The target is the bacterial InsA N-terminal zinc ribbon domain-containing protein.

Target sequence: MLTCPSCKATHIVKYGKTRTGTQNYKCRECGRRFVEQPTKKYISQETWAQVDKLLKEKLSLRGIARVTGISGTWLQHYVNGLYAQQRL

Starting binder sequence: SPAPENMRKFERLMEAFAQRNFDEARRVLRELEAENPGEAALFYLIQVLFDLVRALDEGDDEQADFALEKLREIAEADPDMKELYEFFERLVNQ

The two are predicted to dock like this:
Amino acid sequence: MLTCPSCKATHIVKYGKTRTGTQNYKCRECGRRFVEQPTKKYISQETWAQVDKLLKEKLSLRGIARVTGISGTWLQHYVNGLYAQQRL
Amino acid sequence: SPAPENMRKFERLMEAFAQRNFDEARRVLRELEAENPGEAALFYLIQVLFDLVRALDEGDDEQADFALEKLREIAEADPDMKELYEFFERLVNQ
């Protein structure tokens, strides 16, 4: 039984084909588009670690300052110290 | 100020995401959005990035392309995001 990979609903319709001819589907509940048997690219664990590090770096400054309410001056100084240790 | 609670939730969000626990990550993200309604742009960015990583993890090329296009639009408006866009563009198109 075909189910949405995001919300697990079964309200699925055919939604055209990919440019390589693979059948596309769309979940009517959440709007997710997907293929039934995706061809998975190989992404190494080292590359996934780089993804996680980059996301943490880019989101940490934005998220810390905005959702915590901590003073921007103190927070910027603290974060600069952490990143200087990492030598990116 | 809810600062300590928001910090803990932000840490939980990033940890769940690193573990590819997308259901937990989405749950925490929705809590943070509800508690911080003035930060729509931040949470849209986070949502786009999570969608992109989930699509790459699941091998869903079409969803990866859609999320990458949204990230490109963000990076045009926010130069700080250009490096992130370029990293993901190379990864999607390898």

All structures and changes in binding described here are computed predictions, and none is confirmed by measurement.

## Mutant 1: E58D and G59L

What happens when the binder takes E58D in helix 3 and G59L in the adjoining loop? The pair is predicted to be harmless but brings no gain. Neither version docks convincingly on the target, so there are no dependable contacts to compare, and the starting design is kept.

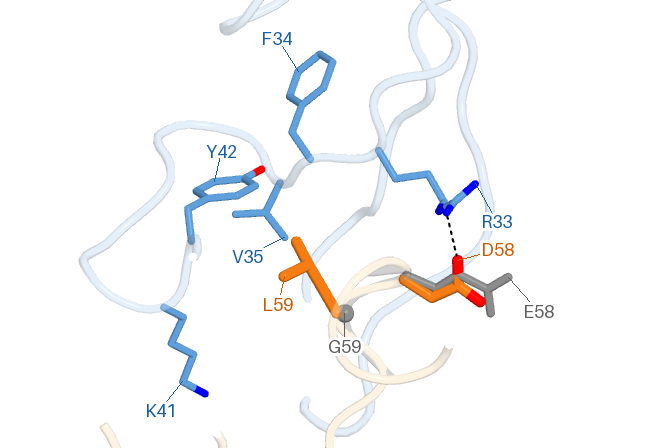
Binder mutations E58D and G59L near target R33, F34, V35, K41 and Y42, with the old binder laid onto the new pose, old side chains in gray, new ones in orange and target residues in blue. Dashes in these pictures mark polar contacts in a single prediction; only those that persist from model to model count as bonds in the text.

## Mutant 2: V53T

How does V53T in helix 3 fare? It comes out behind in the prediction and is dropped. Threonine keeps valine's branched shape but swaps a methyl for a hydroxyl. Lost nonpolar surface might matter, though neither pose is reliable enough to tell.

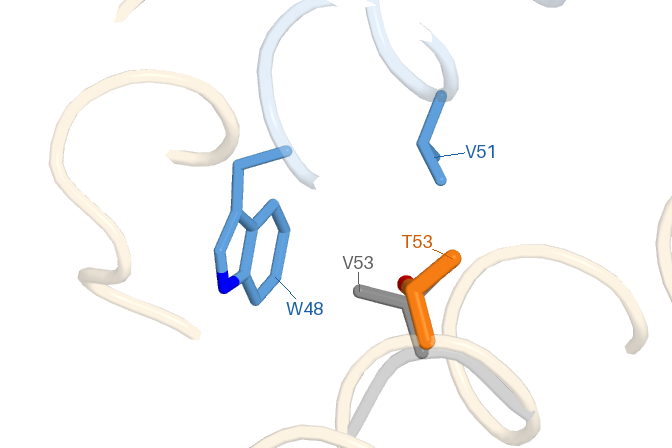
Binder V53T near target W48 and V51, with the old binder overlaid on the new pose.

## Mutant 3: A3M and A18G

What do A3M and A18G do in helix 1? Predicted binding stays about level, and neither is kept. One side chain grows and the other disappears, yet the binder's place on the target remains uncertain.

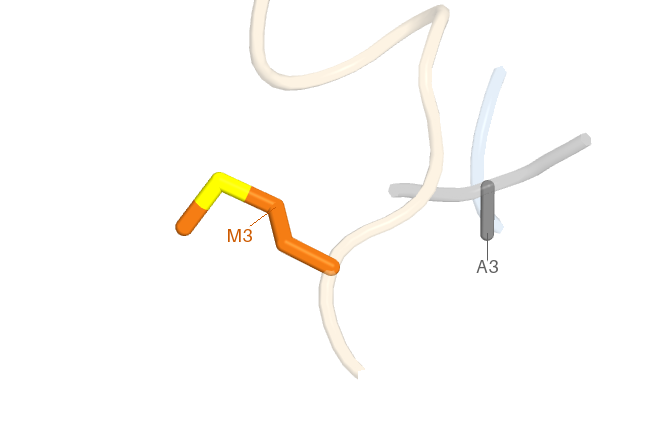
Binder A3M in an overlay, with no target residue close enough to draw.

## Mutant 4: A18S

Does A18S, also in helix 1, change anything? It is neutral in the prediction and is set aside. Serine adds a small hydrogen-bonding group, but no trustworthy docking emerges.

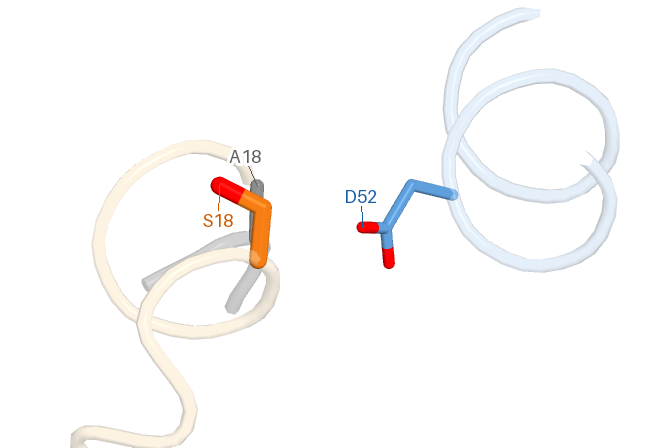
Binder A18S near target D52.

## Mutant 5: L42Y

What comes of L42Y in helix 3? The mutant roughly ties with the best design so far in the prediction, so L42 stays. With either the aliphatic side chain or the larger aromatic one, the interface is unresolved.

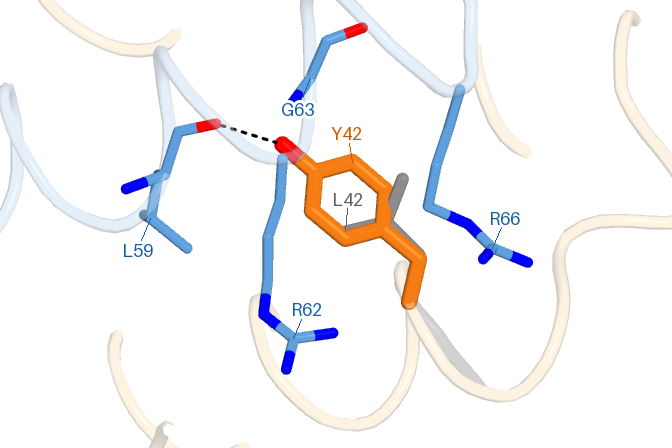
An overlay showing binder L42Y near target L59, R62, G63 and R66.

## Mutant 6: E39A and F88R

How does the binder respond to E39A in a loop and F88R in helix 5? Together they are predicted to impair binding, and both are discarded. Replacing an aromatic ring with a charged group could disturb hydrophobic packing, but the poses are uncertain and neither mutation is tested alone.

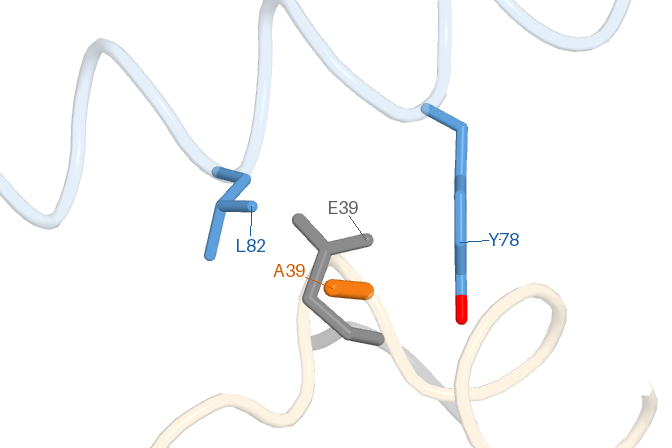
An overlay showing binder E39A near target Y78 and L82.

## Mutant 7: R20W and L49M

Where do R20W in a loop and L49M in helix 3 leave the design? They put it behind in the prediction and are not retained. The loop trades a positive charge for a bulky ring and the helix gains a more flexible side chain, but no reliable contacts explain the loss.

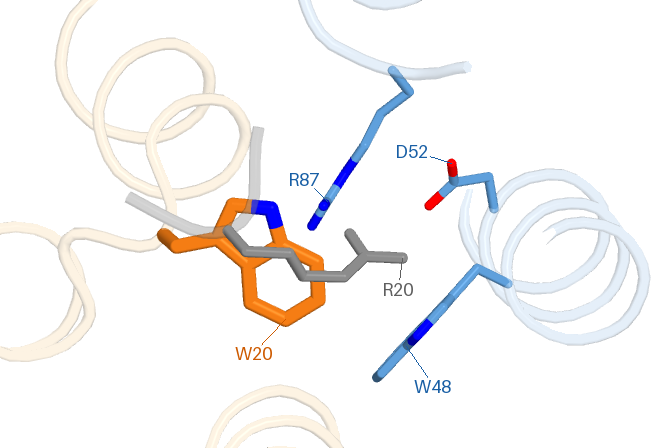
Binder R20W near target W48, D52 and R87.

## Mutant 8: A3I and V53W

What is the effect of A3I in helix 1 with V53W in helix 3? The combination is predicted to be harmful and is dropped. Both mutants that replace binder V53 have lost ground, which may reflect a preference for a compact, nonpolar side chain. The accompanying A3I and the doubtful docking make that inference tentative.

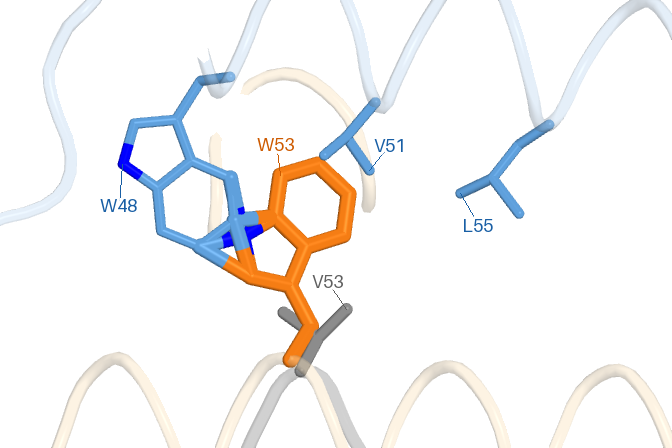
Binder V53W near target W48, V51 and L55.

## Mutant 9: Q94R

Does Q94R, at the binder's C-terminus, matter? It makes little predicted difference, so Q94 remains. The extra positive charge does not settle where the binder sits.

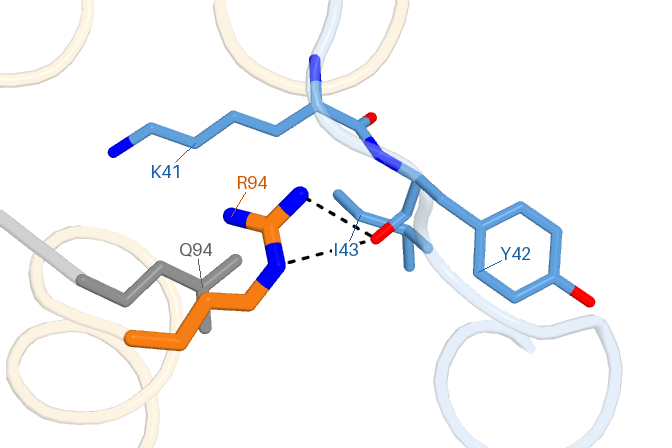
Binder Q94R near target K41, Y42 and I43.

## Mutant 10: L49F and L84G

What follows from L49F in helix 3 and L84G in helix 5? The pair comes out about even in the prediction and is left behind. With no credible interface before or after, this says little about what either position needs in a docked binder.

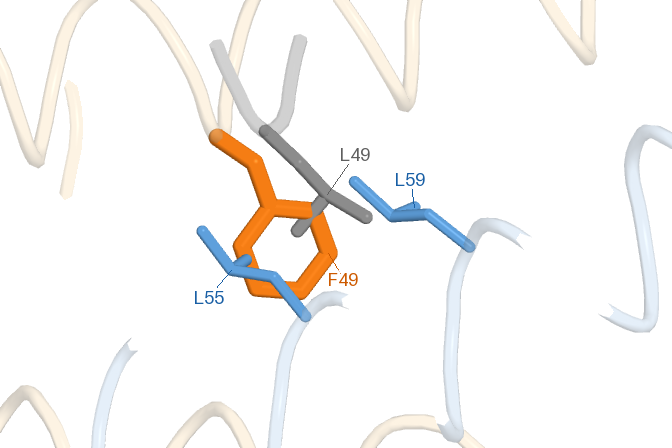
Binder L49F near target L55 and L59.

## Mutant 11: A18L and M81W

How do A18L in helix 1 and M81W in helix 5 perform? Predicted binding is essentially unchanged. Unlike the starting design, this mutant has a defined pose, with binder L18 against target D52 and binder W81 against target K58 and R62. Tryptophan can lie well along long basic side chains, but these contacts bring no clear advantage, and the starting design is still the best design so far.

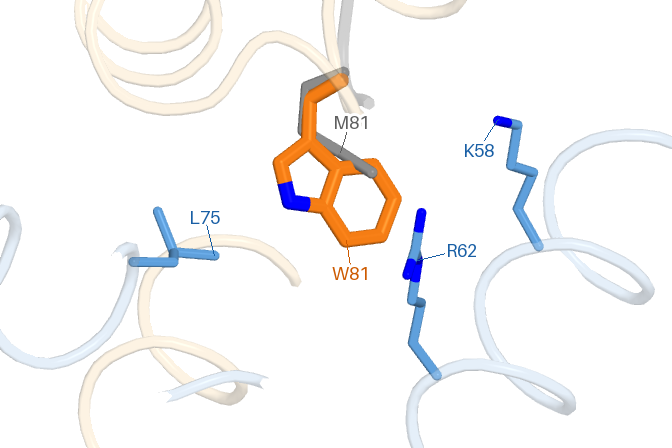
An overlay showing binder M81W near target K58, R62 and L75.

## Mutant 12: N6E

What does N6E do in helix 1? It is predicted to be harmless, without helping, and is not kept. Exchanging a neutral amide for an acid leaves the docking as uncertain as before.

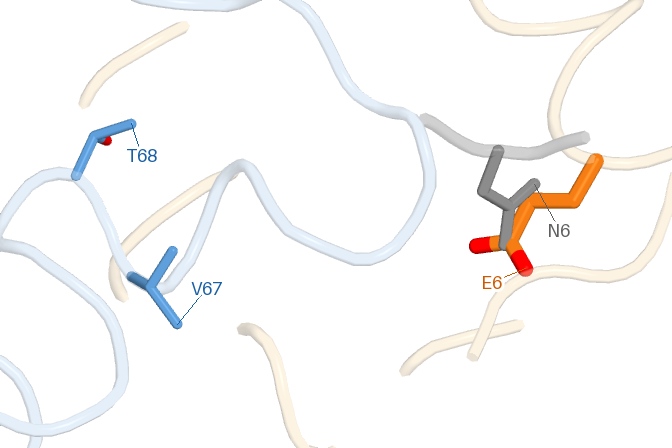
Binder N6E near target V67 and T68.

## Mutant 13: R20E and E39D

Which way do the loop mutations R20E and E39D move the design? They are predicted to impair binding, so both are discarded. The first reverses a charge and the second shortens an acid. Positions 20 and 39 have each appeared in an earlier losing pair, but without isolated mutations or dependable contacts the cause stays open.

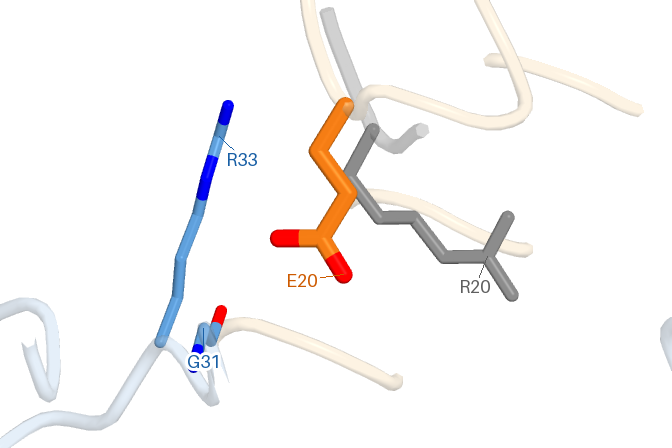
An overlay showing binder R20E near target G31 and R33.

## Mutant 14: E62A and E73G

What happens when helix 4 takes E62A and E73G? The mutant comes out ahead in the prediction and becomes the best design so far, with both mutations carried forward. The binder now has a well-defined pose, in which its A62 rests against target strand residues N24, R33 and F34. Binder G73 makes no consistent contact with the target.

A small methyl group may fit this surface where a long, charged glutamate does not. The mutations arrive together, however, so an indirect contribution from E73G cannot be excluded.

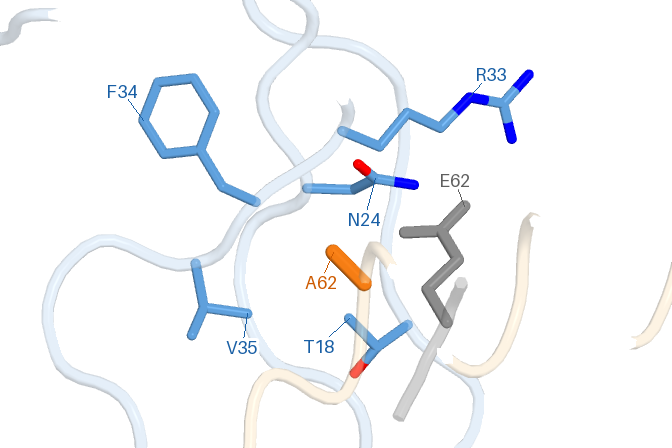
Binder E62A near target T18, N24, R33, F34 and V35.

## Mutant 15: I46M and D65E

How does this design respond to I46M in helix 3 and D65E in helix 4? The pair is predicted to improve binding greatly, and both join the best design so far. Binder I46 sits against target L59, whereas M46 only grazes it. Binder D65 lies against target R19, forming a salt bridge to it and a hydrogen bond to its backbone. E65 gives up the salt bridge, keeps the other contacts and also reaches target T18.

Elsewhere, binder R20 gains a salt bridge to target D52, binder D57 meets target W48, and binder M81 meets target R62. Binder F17 and F22 leave target W48, and binder V53 leaves target V51. Glutamate's extra reach may let the whole interface settle differently, although neither mutation can be credited alone.

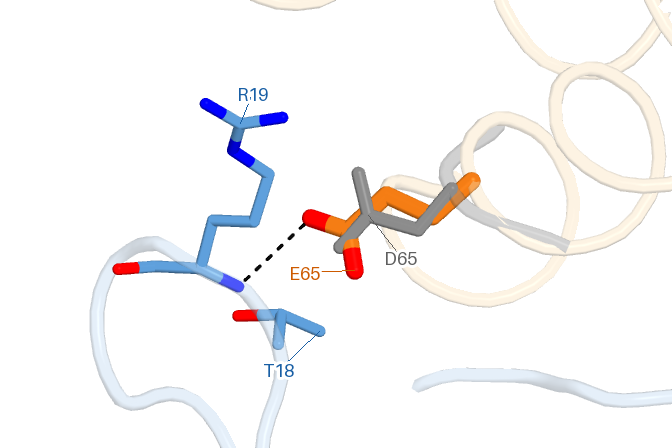
Binder D65E near target T18 and R19.

## Mutant 16: D57F

What does D57F in helix 3 bring? It comes out far behind in the prediction, and D57 is retained. Binder D57 forms a salt bridge with target K40 and touches target W48, but with F57 the binder no longer docks convincingly. Although an aromatic ring might seem a good neighbor for tryptophan, losing the charge pair, adding bulk, or both probably outweighs any benefit.

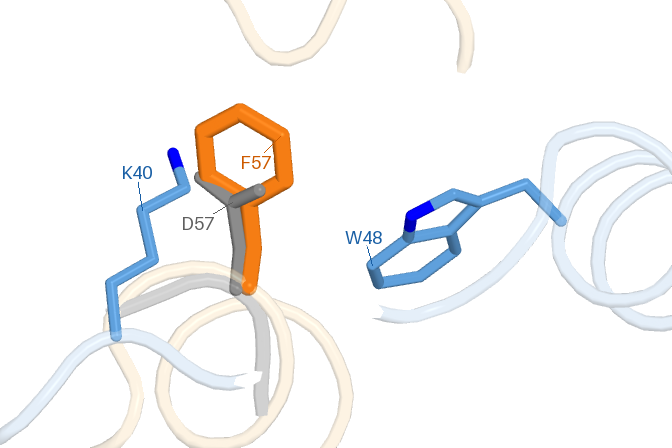
Binder D57F near target K40 and W48, with the mutant laid onto the earlier design's pose.

## Mutant 17: D61E

How does D61E in helix 4 fare? It is predicted to be helpful and is kept. Binder D61 touches target T18 and forms a salt bridge with target K41. E61 loses that bridge but hydrogen-bonds to target T18, T20 and T22, while lying against the first two. The added methylene plausibly brings the carboxylate within reach of the threonine cluster. The gain comes despite lost packing between binder F10 and target I64, and between binder E83 and target K58.

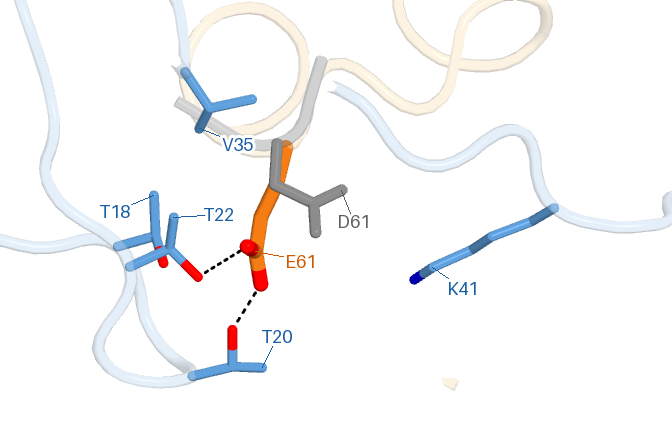
Binder D61E near target T18, T20, T22, V35 and K41.

## What this target wants from a binder

The best design overall carries I46M, D61E, E62A, D65E and E73G, and comes out far ahead of the start in the prediction.

Final binder sequence: SPAPENMRKFERLMEAFAQRNFDEARRVLRELEAENPGEAALFYLMQVLFDLVRALDEGDEAQAEFALEKLRGIAEADPDMKELYEFFERLVNQ

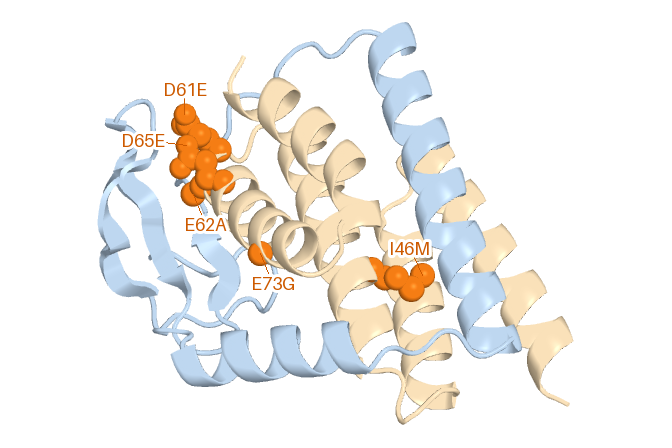
The whole final complex, with the target in pale blue, the binder in pale orange and side chains that differ from the start as orange spheres.

The predictions favor a helix 4 that fits the target's strands and nearby loop. The clearest evidence is for glutamate at binder position 61, facing the target's threonines. Paired mutations also support a small side chain at 62, against target N24, R33 and F34, and glutamate at 65, beside target T18 and R19. M46 and G73 accompany those gains, but their separate value is unknown.

Along the target's helical surface, the modelled interface is largely nonpolar. Binder M14, M46 and L49 cover target L59, binder V53 meets target W48, and binder L84, F87 and F88 together cover target V51, L54 and L55. Salt bridges add to this, joining binder R20 to target D52, and binder acids D57, E58, D60, D78 and E83 to basic target residues. Most of these roles are read from the final model and not tested individually.

The predictions argue most strongly against replacing binder D57, the partner of target K40, with a bulky nonpolar ring. More tentatively, they disfavor a polar or very large side chain at 53. Not every salt bridge needs preserving, since the favored glutamates at 61 and 65 each give one up while reaching other target residues.